# Swapping side chains on a minibinder for a citrate lyase acyl carrier protein

The target is the citrate lyase acyl carrier protein from Desulfitobacterium, possibly just one domain of it.

Target sequence: MKIKQTAEAGALVSNDVLVTVTPNEEGGVQVQLETKNVISKQFGNQLQQVVKDKVAEMGVEDVVVKVQDKGALNYTIRARVQTALERALV

Starting binder, 92 residues: SKAEKELAKAQKDYGKAYDKLGDFYLKLAKKGERPSAKERKELKGLMNKLMEATLKVKIAKAKVNGGTVSSDEINEIKADFKENIDNVDKPQ

Predicted complex (target, then binder):
């Protein structure tokens, strides 16, 4: 499946994350992580894999996923990715 | 040398703390729900262990180079980890 529009979920507030999904005209899945969180920086590769796994689970192709983290736990990031993708598929 | 052996041990301990916290993070991510109170306590414990290991590596690296780690750098690392630990219990 390919997304039809840019969409977002979450917010740039403490303990949340803003996830923005955009069609990737170059193809494939690209994850862009922005965080000042010390844990997220150290585990950036694992976090990117969590995001990529969620995109694959939903069967979405050719997407750029921008993750602007303000201290969210991984379960929240995963949920925001799902919501953003659902909104972009409408 | 003694300092180099201390660094090697500190790096090994850091690797263990890193792997344990990383594995637990992935487990919680696959669950897809807010961690339970017990899981949040364990998560905070693992973050504390990683903080301690991080400081030991920095101190050991400084000793290998004939120096020390400043109080400001130590306090900055502690503050960053404490912010993450405090966020574990906050609503999301």
């Amino acid at each position: 499946m390919k997304i039809k529009q840019t969409a977002e979920a979450g917010a740039l507030v403490s303990n949340d994350v803003l996830v923005t999904v955009t069609p990737n005209e170059e193809g494939g899945v690209q994850v862009q992580l922005e965080t000042k969180n010390v844990i997220s920086k150290q585990f950036g590769n694992q976090l990117q894999q969590v995001v990529k796994d969620k995109v694959a689970e939903m069967g979405v192709e050719d997407v750029v996923v921008k993750v602007q983290d303000k201290g969210a736990l991984n379960y929240t990031i995963r949920a925001r990715v799902q919501t953003a993708l659902e909104r972009a598929l409408v | 040398s003694k300092a180099e052996k201390e660094l090697a041990k500190a790096q090994k301990d850091y690797g263990k703390a890193y792997d344990k916290l990383g594995d637990f993070y992935l487990k919680l991510a696959k669950k897809g729900e807010r961690p339970s109170a017990k899981e949040r306590k364990e998560l905070k414990g693992l973050m504390n262990k990683l903080m301690e290991a991080t400081l030991k590596v920095k101190i050991a690296k400084a000793k290998v180079n004939g120096g020390t780690v400043s109080s400001d750098e130590i306090n900055e690392i502690k503050a960053d980890f404490k912010e993450n630990i405090d966020n574990v219990d906050k609503p999301q």

The starting design lays helix 1 against the target's Q42, F43, Q46 and N74, with the following loop on L73 and Y75. Helices 2 and 3 meet the target around V38, I39 and F43, and the tail reaches its N15 and T76.

All structures here are computer models, and every binding outcome is a prediction drawn from them, with nothing measured. Each candidate carries swaps in the binder and is compared with the baseline, the best design so far.

1. What does G22Y+L26Q do to helix 1? G22 only grazes the target's F43, while L26 rests on its Q46. The candidate underperforms in silico, and modelling finds no reliable placement for it. Tyrosine may crowd a tight spot, or glutamine may be a poor substitute for leucine's nonpolar surface.

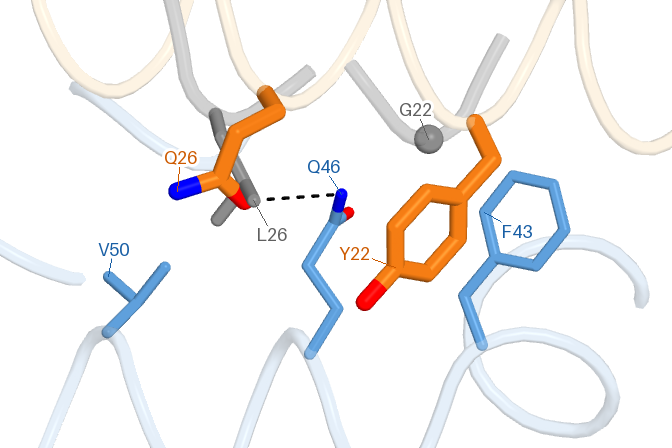
G22Y+L26Q near the target's F43, Q46 and V50, with old side chains gray, new ones orange and target residues blue. Throughout, dashed lines are the polar contacts of just the one model drawn; the text goes by what most predictions agree on, which may be fewer bonds.

2. How do the loops take R34K+K90N? R34 lies against the target's Y75, and K90 against its N15. In silico, the candidate is about level with the baseline. K34 still lies on Y75, and N90 hydrogen-bonds to N15 through its own backbone, so neither original side chain looks essential.

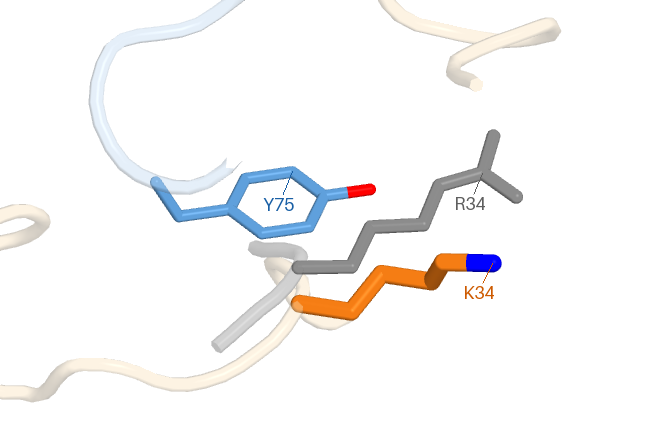
R34K beside the target's Y75.

3. What happens with Y25D+L50A? Y25 covers the target's I39, F43 and N74, and L50 also touches F43. This pair underperforms badly in silico and has no dependable pose. Both swaps shorten side chains around F43, and one brings a negative charge, which probably suits this nonpolar patch poorly.

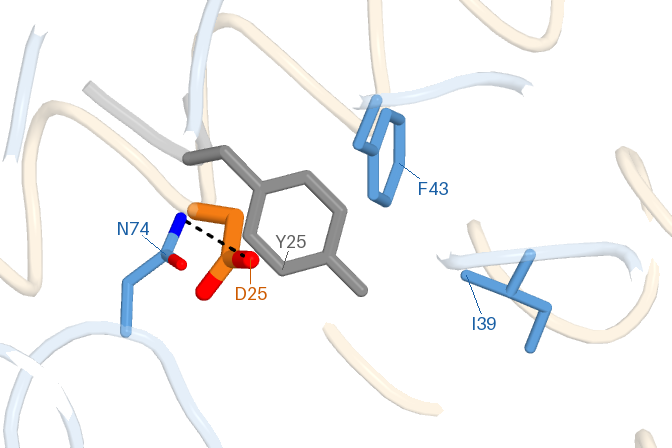
Y25D with the target's I39, F43 and N74.

4. Where does Y18G+N84Q lead? Y18 leans on the target's Q42 and F43 and hydrogen-bonds to the Q42 backbone; N84 bonds to the target's N37 and touches I39. The result underperforms in silico, with its position left uncertain. Glycine removes a packing surface and tends to loosen helices, though the longer glutamine could also be responsible.

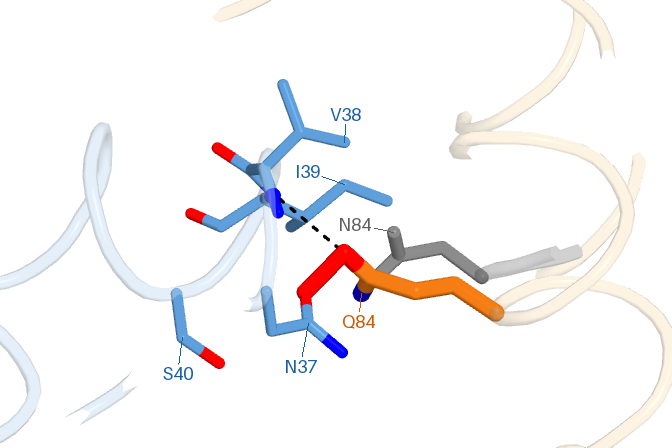
N84Q with the target's N37, V38, I39 and S40.

5. How about L50Y+Q92M? L50 touches the target's F43, while Q92 contacts its N15, A72, L73 and T76, hydrogen-bonding to the last two. Computed performance hardly moves. Y50 reaches both Q42 and F43, and M92 settles on Y75, T76 and A79, with a backbone bond to Y75. The tail seems able to trade one set of contacts for another.

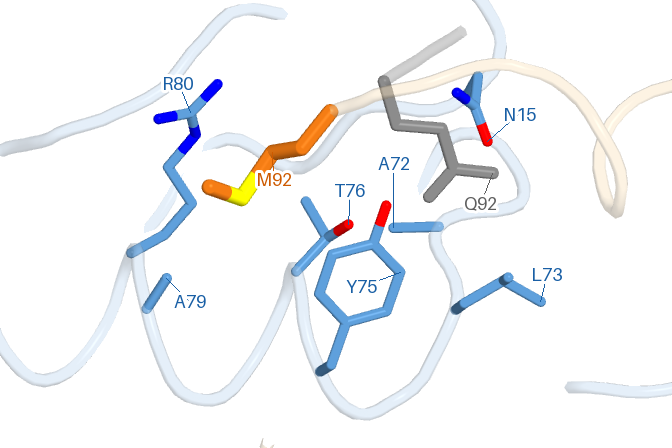
Q92M among the target's N15, A72, L73, Y75, T76, A79 and R80.

6. What comes of Y18F+R34P? Y18 offers its hydroxyl to the target's Q42 backbone, and R34 sits on the target's Y75. The candidate roughly matches the baseline in silico. F18 loses the hydrogen bond but still presses on Q42 and F43, and proline keeps the Y75 contact. Both the hydroxyl and the charge appear dispensable.

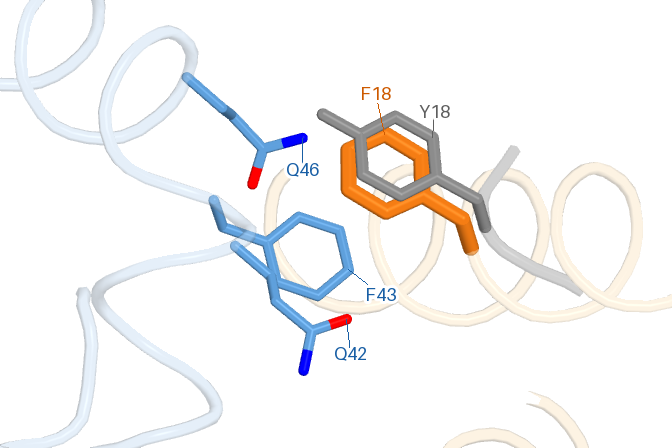
Y18F beside the target's Q42, F43 and Q46.

7. And Y18L+E33D? Y18's ring lies on the target's Q42 and F43, whereas E33 just brushes its Y75. The prediction is essentially a tie. L18 covers the same residues, and D33 stays peripheral. Elsewhere, the binder's Y25 gains a bond to N74 and its L50 leaves F43. Position 18 seems to need nonpolar bulk, aromatic or otherwise.

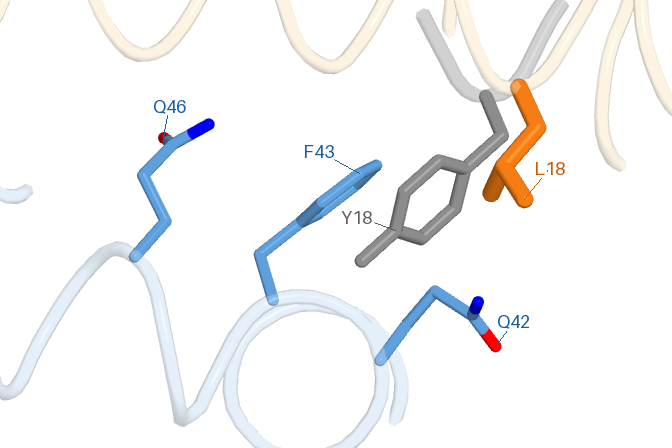
Y18L beside the target's Q42, F43 and Q46.

8. What is the effect of N84D+Q92D? N84 hydrogen-bonds to the target's N37, and Q92 to its T76 and L73 backbone. The candidate underperforms in silico, with no trustworthy docked arrangement. Aspartate cannot donate hydrogen bonds as these amides can, and its charge is costly to bury, which could matter at either site.

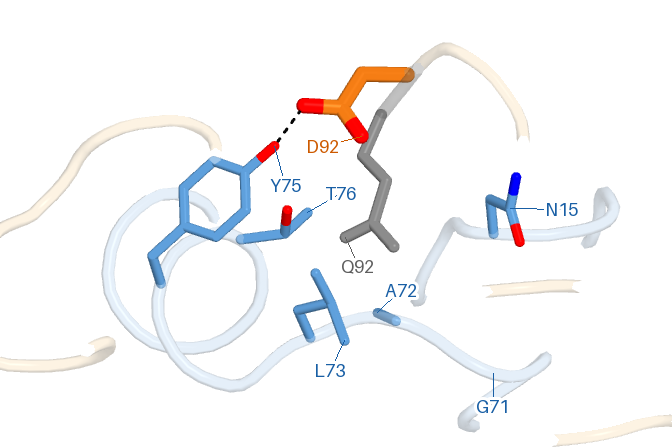
Q92D with the target's N15, G71, A72, L73, Y75 and T76.

9. How does Y25R+N84S fare? Y25 spans the target's I39, F43 and N74, and N84 meets its N37 and I39. The pair outperforms the baseline in silico by a wide margin and replaces it. R25 still lies along I39 and F43 but adds hydrogen bonds to Q46 and N74, while S84 keeps the N37 bond and releases I39. Arginine's long stem and polar tip plausibly suit this mixed surface, although serine may share the credit.

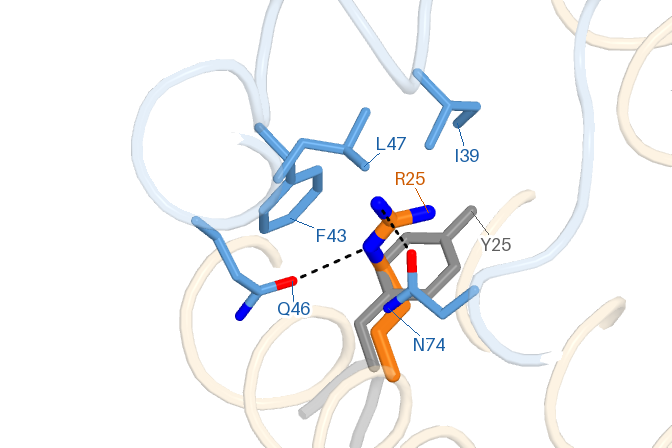
Y25R with the target's I39, F43, Q46, L47 and N74.

10. What does D80I+S84T do to helix 3? D80 touches the target's V38, and S84 bonds to its N37. In silico, the candidate underperforms heavily. I80 stays on V38, and T84 keeps the bond while adding packing on N37 and I39. These contacts do not explain the drop, though both new residues branch near the backbone, which can be awkward in a helix.

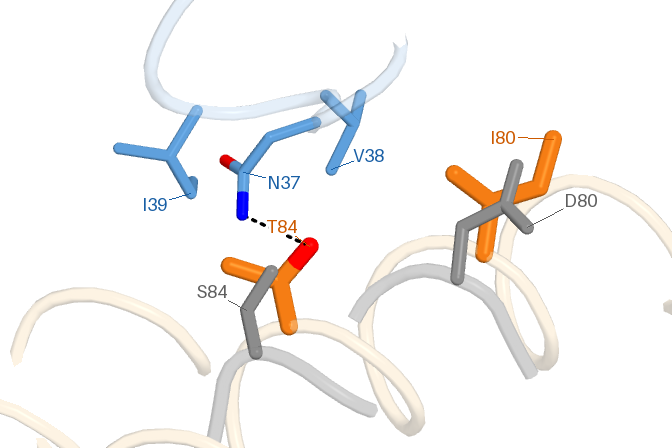
S84T and D80I near the target's N37, V38 and I39.

11. What follows from Y18L+R25Y? Y18 contacts the target's Q42 and F43, and R25 bonds to its Q46 and N74. The candidate underperforms sharply in silico. L18 packs on Q42 and F43, while Y25 covers I39, F43 and N74, keeping a backbone bond to N74 but none to Q46. Since Y18L was tolerated in candidate 7, losing arginine is the likelier cause.

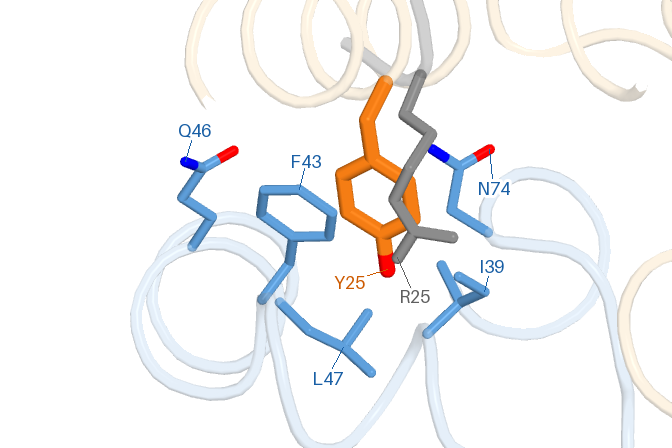
R25Y with the target's I39, F43, Q46, L47 and N74.

12. What about L21A+E33Q? L21 rests against the target's F43, and E33 skims its Y75. This one underperforms in silico. A21 still reaches F43, Q33 remains marginal, and the binder's T54 gains a bond to the target's Q42. Alanine probably covers the ring less well than leucine, though the lost charge at 33 cannot be ruled out.

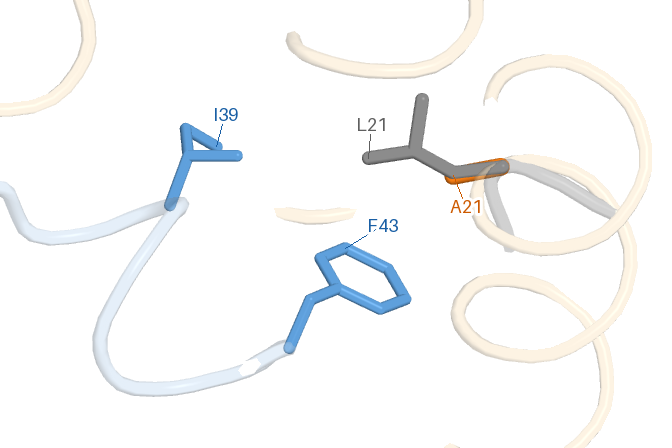
L21A beside the target's I39 and F43.

13. How does the interface respond to Y14F+S84F? Y14 hydrogen-bonds to the target's Q42, and S84 to its N37. The design underperforms by a long way in silico. F14 hardly reaches Q42, and F84 lies against N37, I39 and G71. Both bonds vanish with their hydroxyls, and the added nonpolar contact apparently cannot compensate.

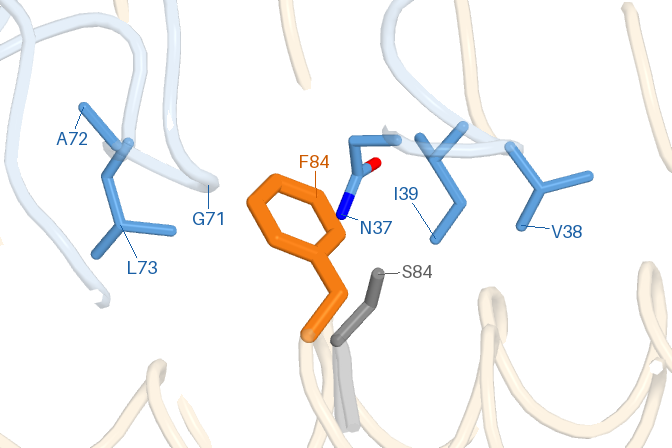
S84F among the target's N37, V38, I39, G71, A72 and L73.

14. What changes with N87L+Q92Y? In this baseline, N87 bonds to the target's S14 and touches N15; Q92 bonds to the target's N15 backbone and contacts N15 and T76. The candidate underperforms in silico. L87 moves to G71, and Y92 retains only T76. Letting go of the polar S14 and N15 patch is a plausible cause.

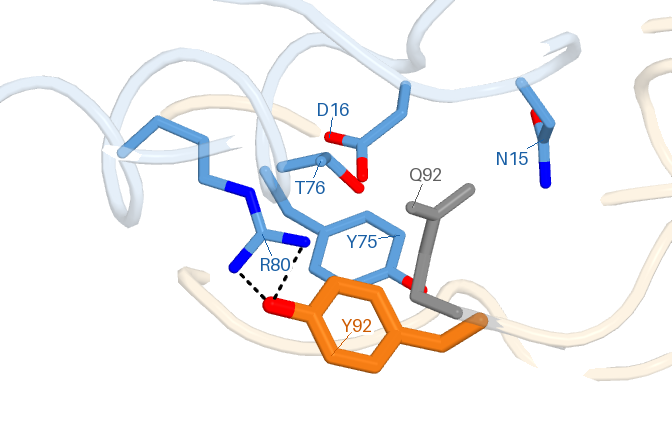
Q92Y with the target's N15, D16, Y75, T76 and R80.

15. What does L28E+F81Y bring? L28 has no consistent contact with the target, while F81 sits on the target's V38 and I39. The candidate outperforms the baseline in silico and takes its place. E28 lies against L73 and N74 and hydrogen-bonds to the backbone of N74 and Y75. Y81 keeps its packing and adds a bond to Q42. The binder's R25 gives up its side-chain bond to N74, but the new polar anchors, one or both, seem to outweigh that.

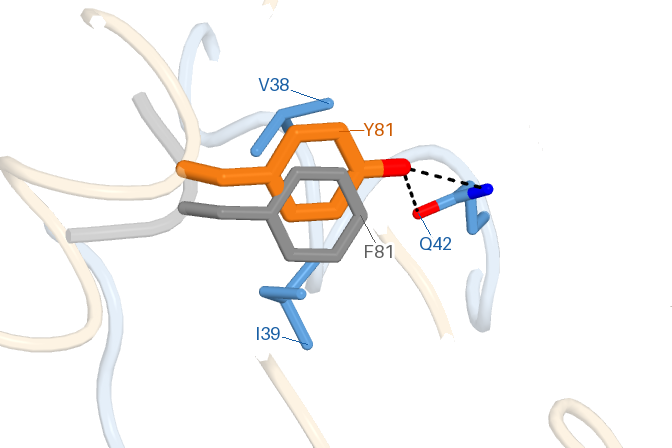
F81Y beside the target's V38, I39 and Q42.

16. How does L21W+R25F play out? L21 now touches the target's I39 and F43, while R25 lies on F43 and bonds to Q46. In silico, the pair underperforms severely. W21 keeps leucine's partners, but F25 shifts onto the target's Q46, L47, V50 and N74 without bonding to Q46. The binder's G22 and L26 also lose Q46, suggesting that the bulky rings disturb how helix 1 sits.

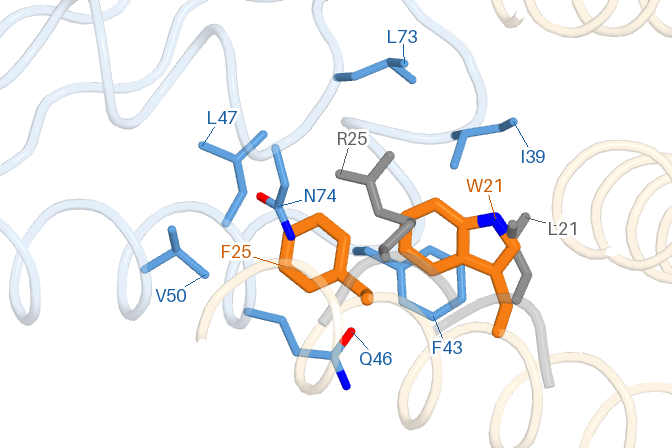
R25F and L21W with the target's I39, F43, Q46, L47, V50, L73 and N74.

The best design overall is candidate 15, which carries Y25R+L28E+F81Y+N84S. It far outperforms the starting design in silico, and its interface is modelled with confidence.

Final binder: SKAEKELAKAQKDYGKAYDKLGDFRLKEAKKGERPSAKERKELKGLMNKLMEATLKVKIAKAKVNGGTVSSDEINEIKADYKESIDNVDKPQ

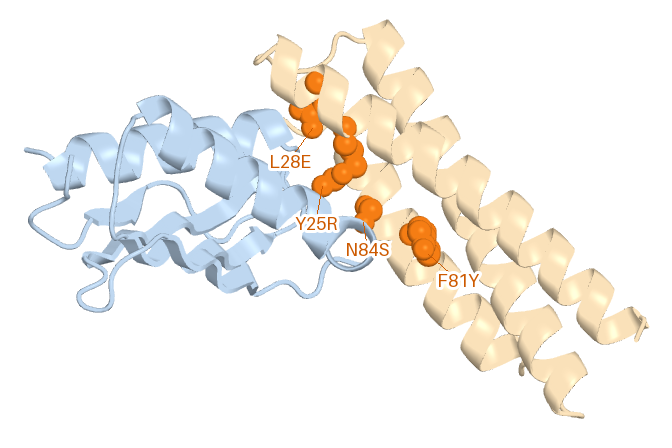
The final complex, with the target pale blue, the binder pale orange and side chains that differ from the start as orange spheres.

So what does this target want? The predictions favor nonpolar cover over its I39 and F43, surrounded by hydrogen bonds, though paired swaps make each position's role an inference. On the binder, that means tyrosine, phenylalanine or leucine at 18, leucine at 21, and arginine at 25, which lies on the target's F43 while bonding to Q46. Around that core, they favor glutamate at 28 for the target's N74 and Y75 backbone, tyrosines at 14 and 81 for its Q42, and a small serine at 84 for its N37. Binder positions 34, 50 and 90 look more forgiving.

The models argue against stripping side chains from the F43 patch, putting bulky rings at 21, 22 or 25, enlarging S84, or placing aspartate at 25, 84 or 92. They also discourage trading away hydrogen bonds to the target's Q46, N37 and S14–N15 loop for extra nonpolar contact.